Student: A phenylalanine sits in a loop at the binding site of this target, a bacterial glycoside hydrolase family 13 N-terminal domain-containing protein.

Target: MKNYRSVFILLIFLATGCKSHFAEIRENRLFLYLHHSEARSVELRCSLDGFKAHAATKIDDDLWEVSVPFTAETTYFYIIDGEVFLPSCPFREKDDFGTENCIFIPDM

Starting minibinder: GEDEIRKKKIQILKKIKRIVQRIISKLVKLLAKLDKLAEENKDNKEVLEIRQVIKKLAKAFKRSVRDIIDELIEELENA

Predicted starting complex, target first:
Amino acid sequence: MKNYRSVFILLIFLATGCKSHFAEIRENRLFLYLHHSEARSVELRCSLDGFKAHAATKIDDDLWEVSVPFTAETTYFYIIDGEVFLPSCPFREKDDFGTENCIFIPDM
Amino acid sequence: GEDEIRKKKIQILKKIKRIVQRIISKLVKLLAKLDKLAEENKDNKEVLEIRQVIKKLAKAFKRSVRDIIDELIEELENA
């Protein structure tokens, strides 16, 4: 008998990890949240302004918050402790260089 | 019609902008790696020099988006 139940349980475990990162729009700003308990610094880099550094603020023991003005579809990634980090975001675009960026798309 | 051609021009410019933004994002990711390499090799002049070249290139692409692509899109949208 094949162990599809074990694979299914593992997939559910991976799907709950998608809540480690989320986004919302408030007052014409895009707010991005990241759960990361061990990071000492978190920066957002996004297409709004040519991927300038936006330092996130640790607002809880394991939760980081950063916001930027929201105007349109925005591509982004994080830099955590000096290293590129791509969260489990629902929409991604591939760059032509073997990596991906997250996309925030309004109304999706 | 002329409105349809104008809308297609805007679509093409937005696609070009997206491509340039992907290039900028990759240059920023390279700079993050070069920053770590520079910390590990503080006396390596070549690492510092290539880091500056990549930084200048990223700035040039950002200016292209702001000063050329975004301006052309704005002109077409206000026509």
């Amino acid at each position: 008998m094949k162990n599809y139940r074990s694979v299914f349980i593992l997939l559910i475990f991976l799907a709950t990890g998608c809540k480690s990162h989320f986004a919302e729009i408030r007052e014409n700003r895009l707010f991005l949240y990241l759960h990361h308990s061990e990071a000492r610094s978190v920066e957002l880099r996004c297409s709004l302004d040519g991927f300038k550094a936006h330092a996130a603020t640790k607002i809880d023991d394991d939760l980081w918050e950063v916001s930027v003005p929201f105007t349109a579809e925005t591509t982004y990634f994080y830099i955590i402790d000096g290293e590129v980090f791509l969260p489990s975001c629902p929409f991604r675009e591939k760059d032509d260089f073997g990596t991906e960026n997250c996309i925030f798309i309004p109304d999706m | 019609g002329e409105d349809e051609i104008r809308k297609k021009k805007i679509q093409i410019l937005k696609k070009i902008k997206r491509i340039v933004q992907r290039i900028i994002s990759k240059l920023v990711k390279l700079l993050a790696k070069l920053d770590k390499l520079a910390e590990e090799n503080k006396d390596n002049k070549e690492v510092l020099e290539i880091r500056q070249v990549i930084k200048k290139l990223a700035k040039a692409f950002k200016r292209s988006v702001r000063d050329i692509i975004d301006e052309l899109i704005e002109e077409l949208e206000n026509a």

Tutor: That is Phe51, which meets the binder's first helix, as do acidic target residues such as Glu93 and Asp95. All structures and effects here come from comparing computed interfaces, not from measurement.

Student: What does Arg22Lys + Lys26Gln do? Binder Arg22 forms a salt bridge with target Glu93 and lies against Asp95; binder Lys26 rests on target Phe97.

Tutor: Predicted affinity is essentially unchanged, so the start remains the running best. Lys22 only grazes the acids, while Gln26 keeps Phe97 and hydrogen-bonds to target Asp95 and Thr99, perhaps compensating.

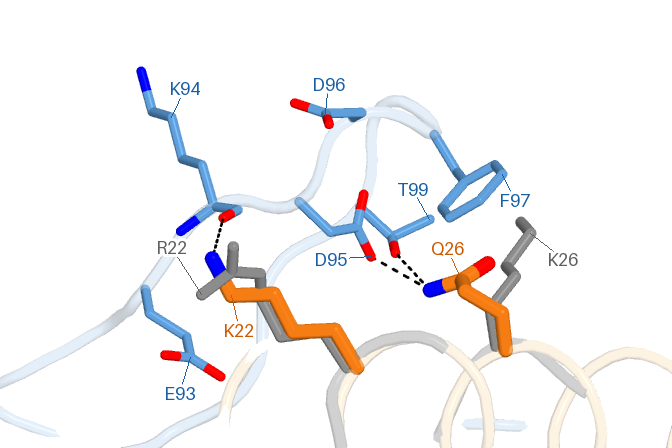
Arg22Lys + Lys26Gln near target Glu93, Asp95 and Phe97, with old side chains gray, new ones orange and target residues blue. In every panel, a dashed line is a polar contact in that particular model; the text goes by what most predictions agree on, which may be fewer bonds.

Student: And Arg18Lys + Gln21Tyr + Ala32Ile? Arg18 pairs with target Glu73 and Glu93, Gln21 hydrogen-bonds to target Ser47's backbone, and Ala32 brushes target Ile79, Gly82 and Val84.

Tutor: This mutant is expected to be a much weaker binder. Lys18 keeps only Glu73, Tyr21 retains the backbone bond, and Ile32 meets Ile79 and Val84. Binder Val28 loses target Arg45 and Phe77, so added bulk may unseat the helix.

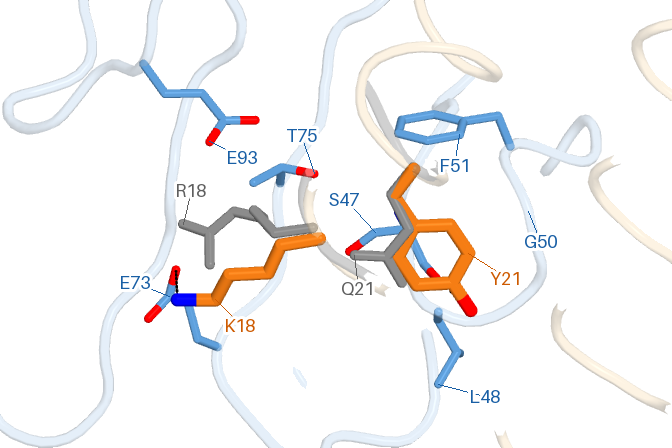
Gln21Tyr and Arg18Lys near target Ser47, Glu73 and Glu93.

Student: Ser25Val + Lys26Leu? Ser25 touches target Phe51 and hydrogen-bonds to Asn101; Lys26 lies on Phe97.

Tutor: Predicted affinity decreases sharply. Val25 contacts target Phe51 and Phe77 without the hydrogen bond, and Leu26 keeps Phe97. Neighboring binder residues lose packing, so branched valine may crowd the site.

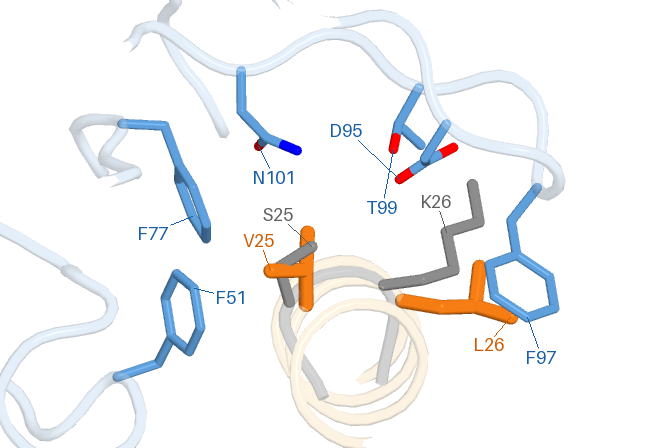
Ser25Val + Lys26Leu near target Phe51, Phe77, Phe97 and Asn101.

Student: Ile23Met + Ile24Leu + Ala32His? Ile23 skims target Phe97, Ile24 covers Gly50 and Phe51, and Ala32 grazes Ile79.

Tutor: A far weaker binder is expected. Met23 settles on Phe97, Leu24 keeps its partners, and His32 hydrogen-bonds to target Arg45. Yet binder Val28 loses packing and Lys29 its bond to target Thr99. Enlarging position 32 is again a suspect, though never isolated.

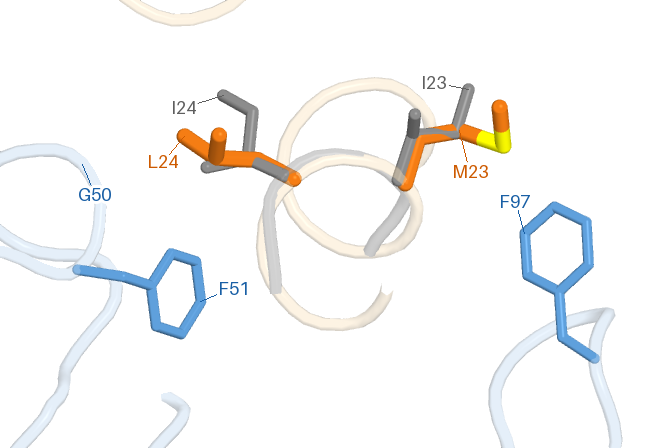
Ile24Leu and Ile23Met near target Gly50, Phe51 and Phe97.

Student: Gln21Asn + Leu30Glu? Gln21 bonds to target Ser47's backbone, while Leu30 has no lasting contact.

Tutor: Predicted affinity increases, making this the running best. Asn21 gives up that bond but nestles against target Ser47 and Phe51; Glu30 stays free. Binder Arg66 now bonds to Ser47's backbone, and binder Lys36 to target Asp81's. The shorter amide may help the binder settle, but the substitutions cannot be separated.

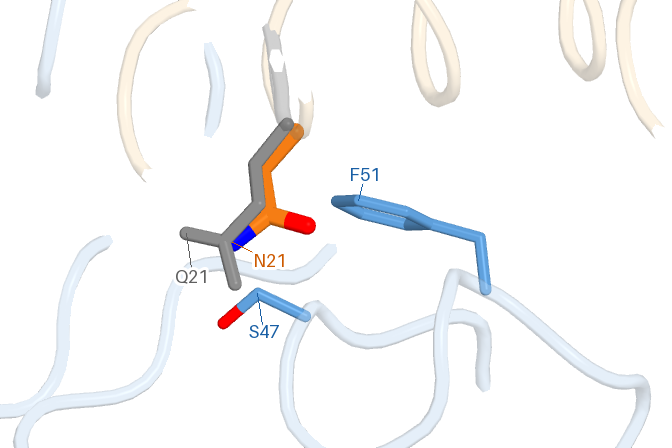
Gln21Asn beside target Ser47 and Phe51.

Student: Arg22Val + Lys29Arg? Arg22 lies against target Glu93 and Asp95. Lys29 crosses target Phe77 and Val84, hydrogen-bonding to Thr99, Asn101 and the Glu100 backbone.

Tutor: There is a large decrease in predicted affinity. Val22 touches Asp95 and Phe97, leaving Glu93. Arg29 keeps most partners but not the Thr99 bond. Lost charge at 22 or a broader tip at 29 could be responsible.

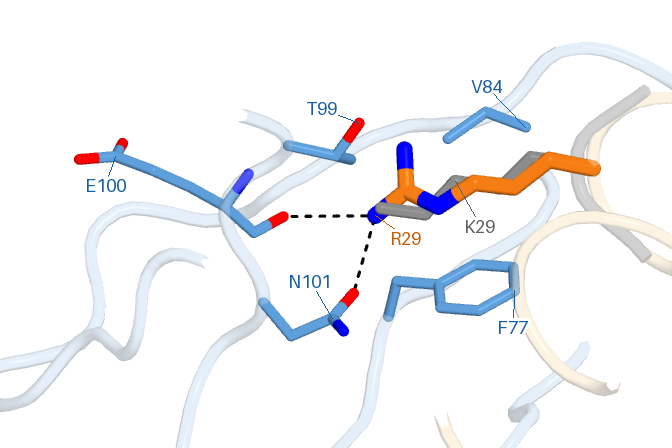
Lys29Arg among target Phe77, Val84, Thr99, Glu100 and Asn101.

Student: Asn21Ser + Arg22Glu + Lys26Arg? The old residues touch target Ser47 and Phe51, Glu93 and Asp95, and Phe97, respectively.

Tutor: The mutant is expected to bind much more weakly. Ser21 hardly reaches its partners, and Arg26 keeps Phe97. Glu22 puts negative charge near target Glu93 and Asp96, making repulsion a likely contributor.

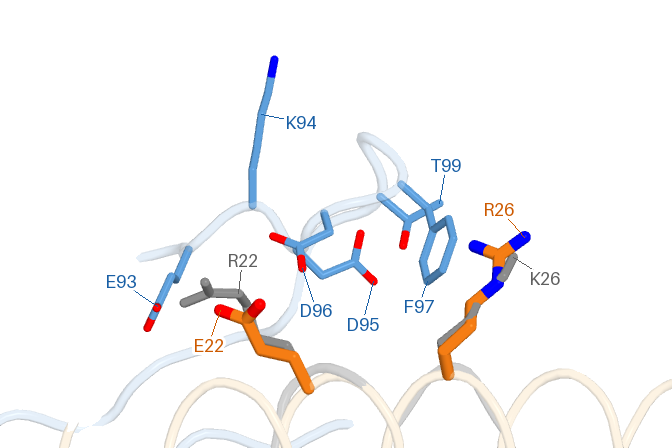
Arg22Glu and Lys26Arg near target Glu93, Asp96 and Phe97.

Student: Arg22His + Ile24Thr? Arg22 meets target Glu93 and Asp95, and Ile24 meets Phe51.

Tutor: Predicted affinity decreases greatly. His22 hydrogen-bonds to Glu93 and Thr24 touches target Gly50 and Phe51, while binder Lys29 loses its Thr99 bond. Histidine is mostly neutral and threonine less hydrophobic than isoleucine, so similar contacts may be worth less.

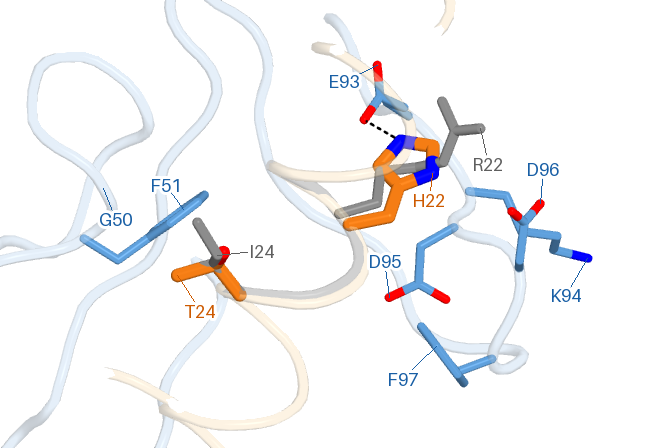
Arg22His + Ile24Thr near target Phe51, Glu93 and Asp95.

Student: Arg18His + Lys62Glu + Arg66Phe? Arg18 now grazes target Glu93. On the second helix, Lys62 touches target Gly50 near the like-charged Lys52, and Arg66 bonds to the backbone of target Ser47 and Leu48.

Tutor: It is expected to be a weaker binder. His18 has no lasting contact, Glu62 meets Lys52, and Phe66 lies on target Asp49 and Gly50. Losing arginine's backbone bonds may outweigh relieving the repulsion.

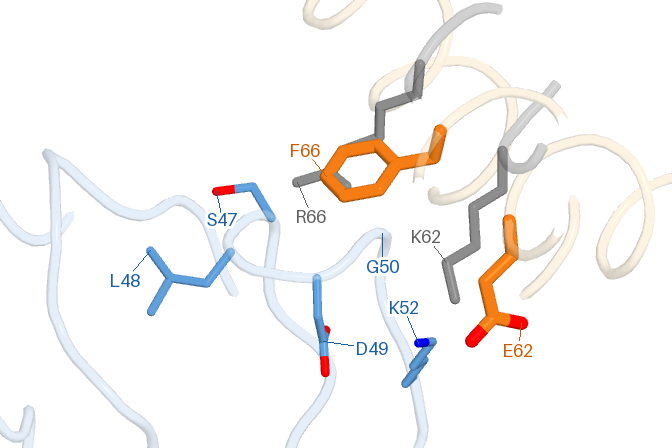
Arg66Phe and Lys62Glu near target Ser47, Leu48, Gly50 and Lys52.

Student: Glu2Leu + Lys26Gly + Lys55Ala? Only Lys26 has a steady partner, target Phe97.

Tutor: A stronger binder is expected, and it becomes the running best. Leu2 and Ala55 stay free, and Gly26 scarcely touches Phe97. Binder Leu27 now meets that ring, and Lys29 forms a salt bridge with target Asp95. Removing the side chain may allow a closer approach, though no mutant isolates this.

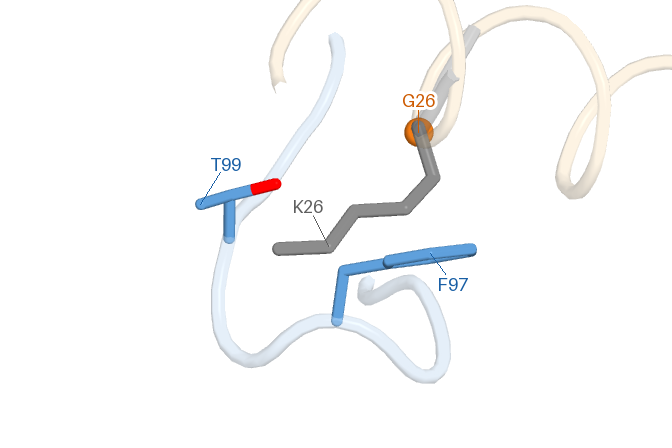
Lys26Gly near target Phe97 and Thr99.

Student: Asn21Thr + Ile23Phe + Ser25Leu? Asn21 touches target Ser47, Ile23 skims Phe97, and Ser25 contacts Phe51 and Asn101.

Tutor: Predicted affinity decreases drastically, and no reliable binding arrangement emerges. There are no contacts to interpret, but leucine, like valine, may be too big for position 25.

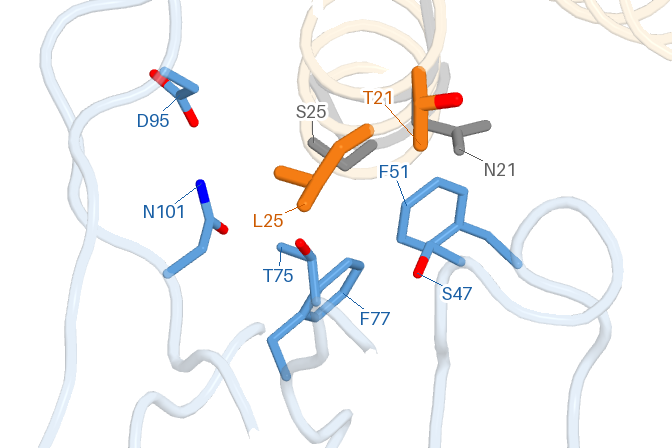
Ser25Leu and Asn21Thr near target Ser47, Phe51 and Asn101.

Student: Arg18Pro + Arg22His + Glu30Asp? Arg18 grazes target Glu73, Arg22 rests on Glu93, and Glu30 brushes Phe97.

Tutor: Expect a far weaker binder. It shifts position, none of the new residues holds a contact, and binder residues 21, 24 and 25 lose interactions. Proline lacks the backbone hydrogen a helix needs and may distort it.

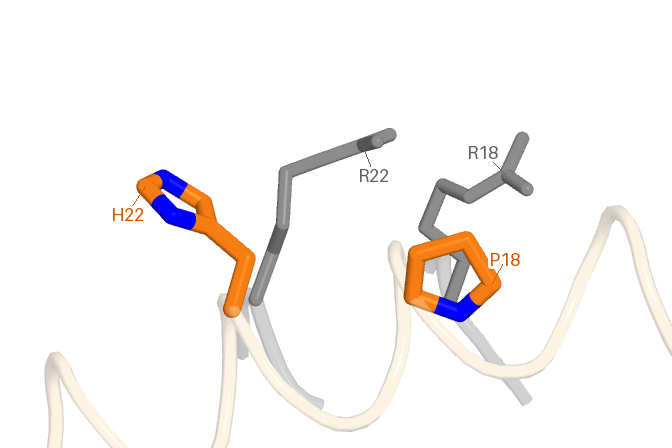
Close-up of Arg22His and Arg18Pro.

Student: Ser25Ala + Glu74Gln? Ser25 touches target Phe51 and bonds to Asn101; Glu74 has no steady partner.

Tutor: Predicted affinity holds about level, and the running best stays. Ala25 keeps Phe51 without the hydrogen bond, and Gln74 remains free. Given the valine and leucine mutants, smallness seems to matter more here than the hydroxyl.

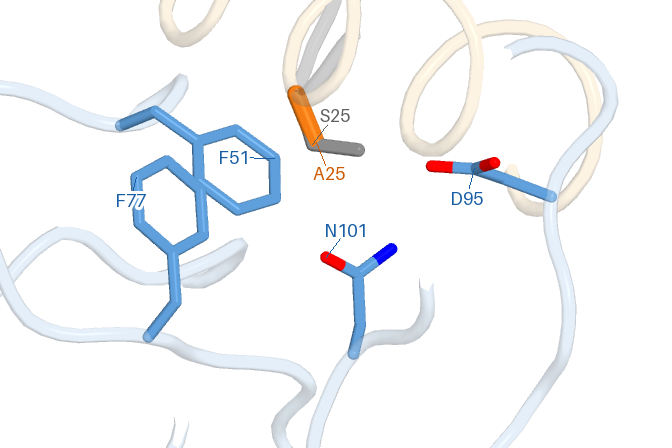
Ser25Ala near target Phe51 and Asn101.

Student: Lys29Ile + Lys36Gln? Lys29 has its hydrogen bonds and a salt bridge to target Asp95; Lys36 pairs with target Glu83.

Tutor: Predicted affinity decreases steeply, with no dependable complex. Both positive charges are gone, and isoleucine's side chain cannot hydrogen-bond, so the binder probably loses its anchoring.

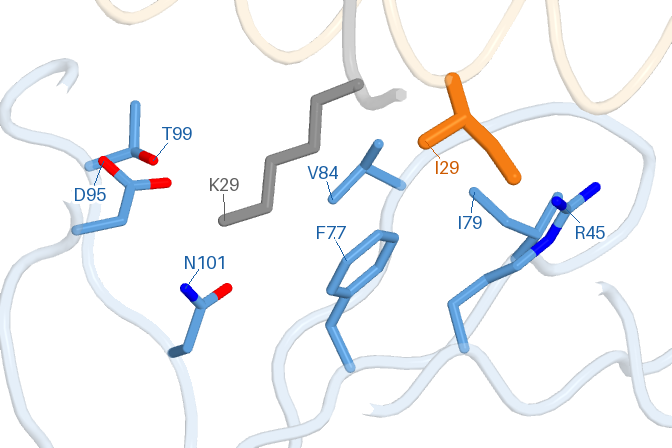
Lys29Ile near target Phe77, Asp95, Thr99 and Asn101.

Student: Arg18Pro + Ile23Met + Glu30Asp? Arg18 lightly touches target Glu73, and the other two skim Phe97.

Tutor: This is expected to be a much weaker binder. Pro18 has no partner, Met23 and Asp30 only graze the target, and binder Arg22 gains a salt bridge with target Asp96. Contacts do not explain the loss; proline and aspartate may both destabilize the helix.

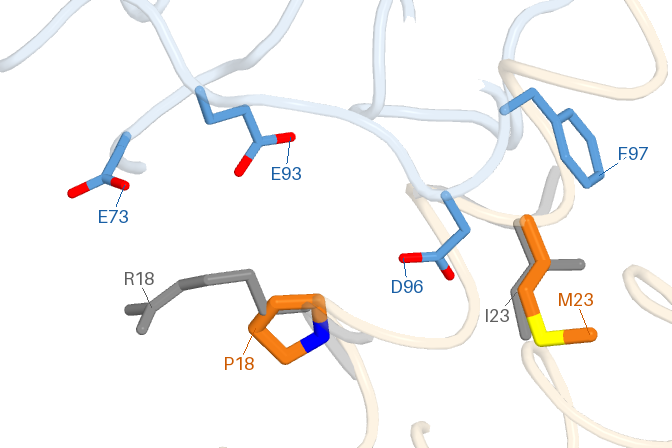
Ile23Met and Arg18Pro near target Glu73, Asp96 and Phe97.

Student: Glu71Val + Glu77Lys? Neither binder residue has a lasting target contact.

Tutor: Predicted affinity barely moves, and the running best stands. The new residues also stay clear of the target, which probably explains the tolerance.

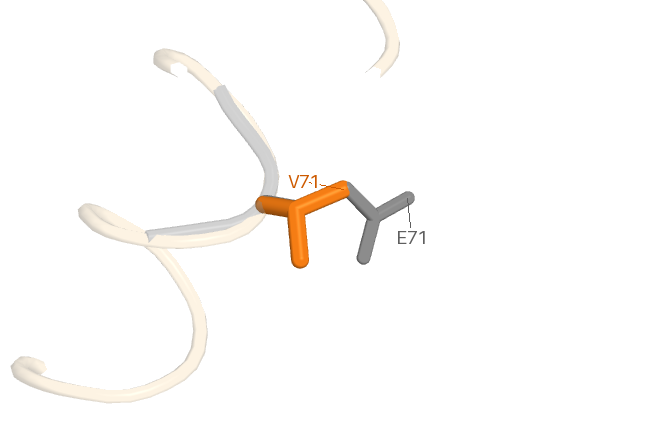
Close-up of Glu71Val.

Student: Arg22Phe + Lys29Glu + Glu30Leu? Arg22 touches target Glu93, Lys29 pairs with Asp95 amid its hydrogen bonds, and Glu30 brushes Phe97.

Tutor: Predicted affinity decreases heavily, and the binder cannot be placed reliably. Glu29 would bring negative charge toward Asp95, while Phe22 removes another positive charge; both plausibly contribute.

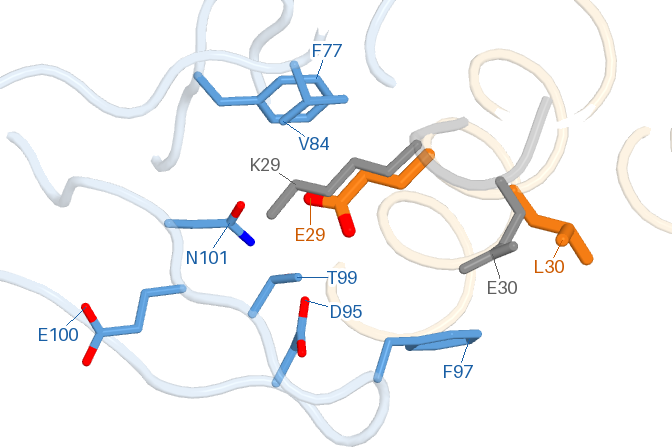
Lys29Glu and Glu30Leu near target Asp95, Phe97, Thr99 and Asn101.

Student: Which design is best overall?

Tutor: The one carrying Gln21Asn + Leu30Glu and Glu2Leu + Lys26Gly + Lys55Ala. It is expected to be a stronger binder than the start, with a confidently modelled interface.

Final design: GLDEIRKKKIQILKKIKRIVNRIISGLVKELAKLDKLAEENKDNKEVLEIRQVIAKLAKAFKRSVRDIIDELIEELENA

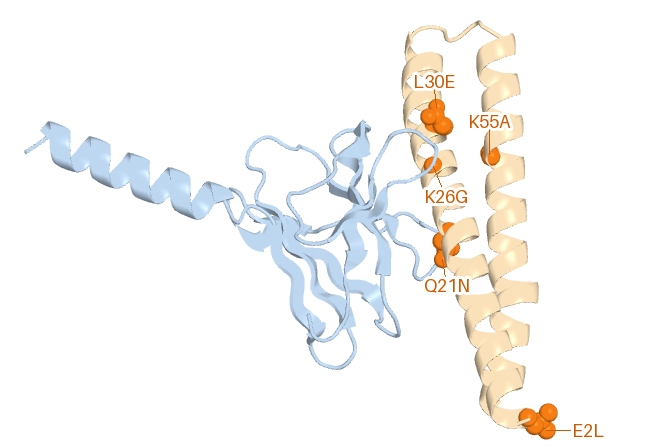
The final complex, target pale blue and binder pale orange, with side chains that differ from the start as orange spheres.

Student: What does this target want from a binder?

Tutor: Substitutions come in groups, so single-position lessons are inferences. The predictions favor lysine at binder position 29, its chain crossing target Phe77 and Val84 and its tip reaching Asp95, Thr99, Glu100 and Asn101. They favor positive charge at 22 and 36, facing target Glu93 and Glu83, and arginine at 66 near the target's Ser47 loop.

Hydrophobic binder residues Ile24, Leu27 and Val28 cover target Phe51, Phe97 and Phe77. Nearby, compact residues fare well: asparagine at 21, serine or alanine at 25, glycine at 26 and alanine at 32. The predictions discourage bulk at 25 or 32, proline at 18, and removing or reversing the positive charges at 22 and 29.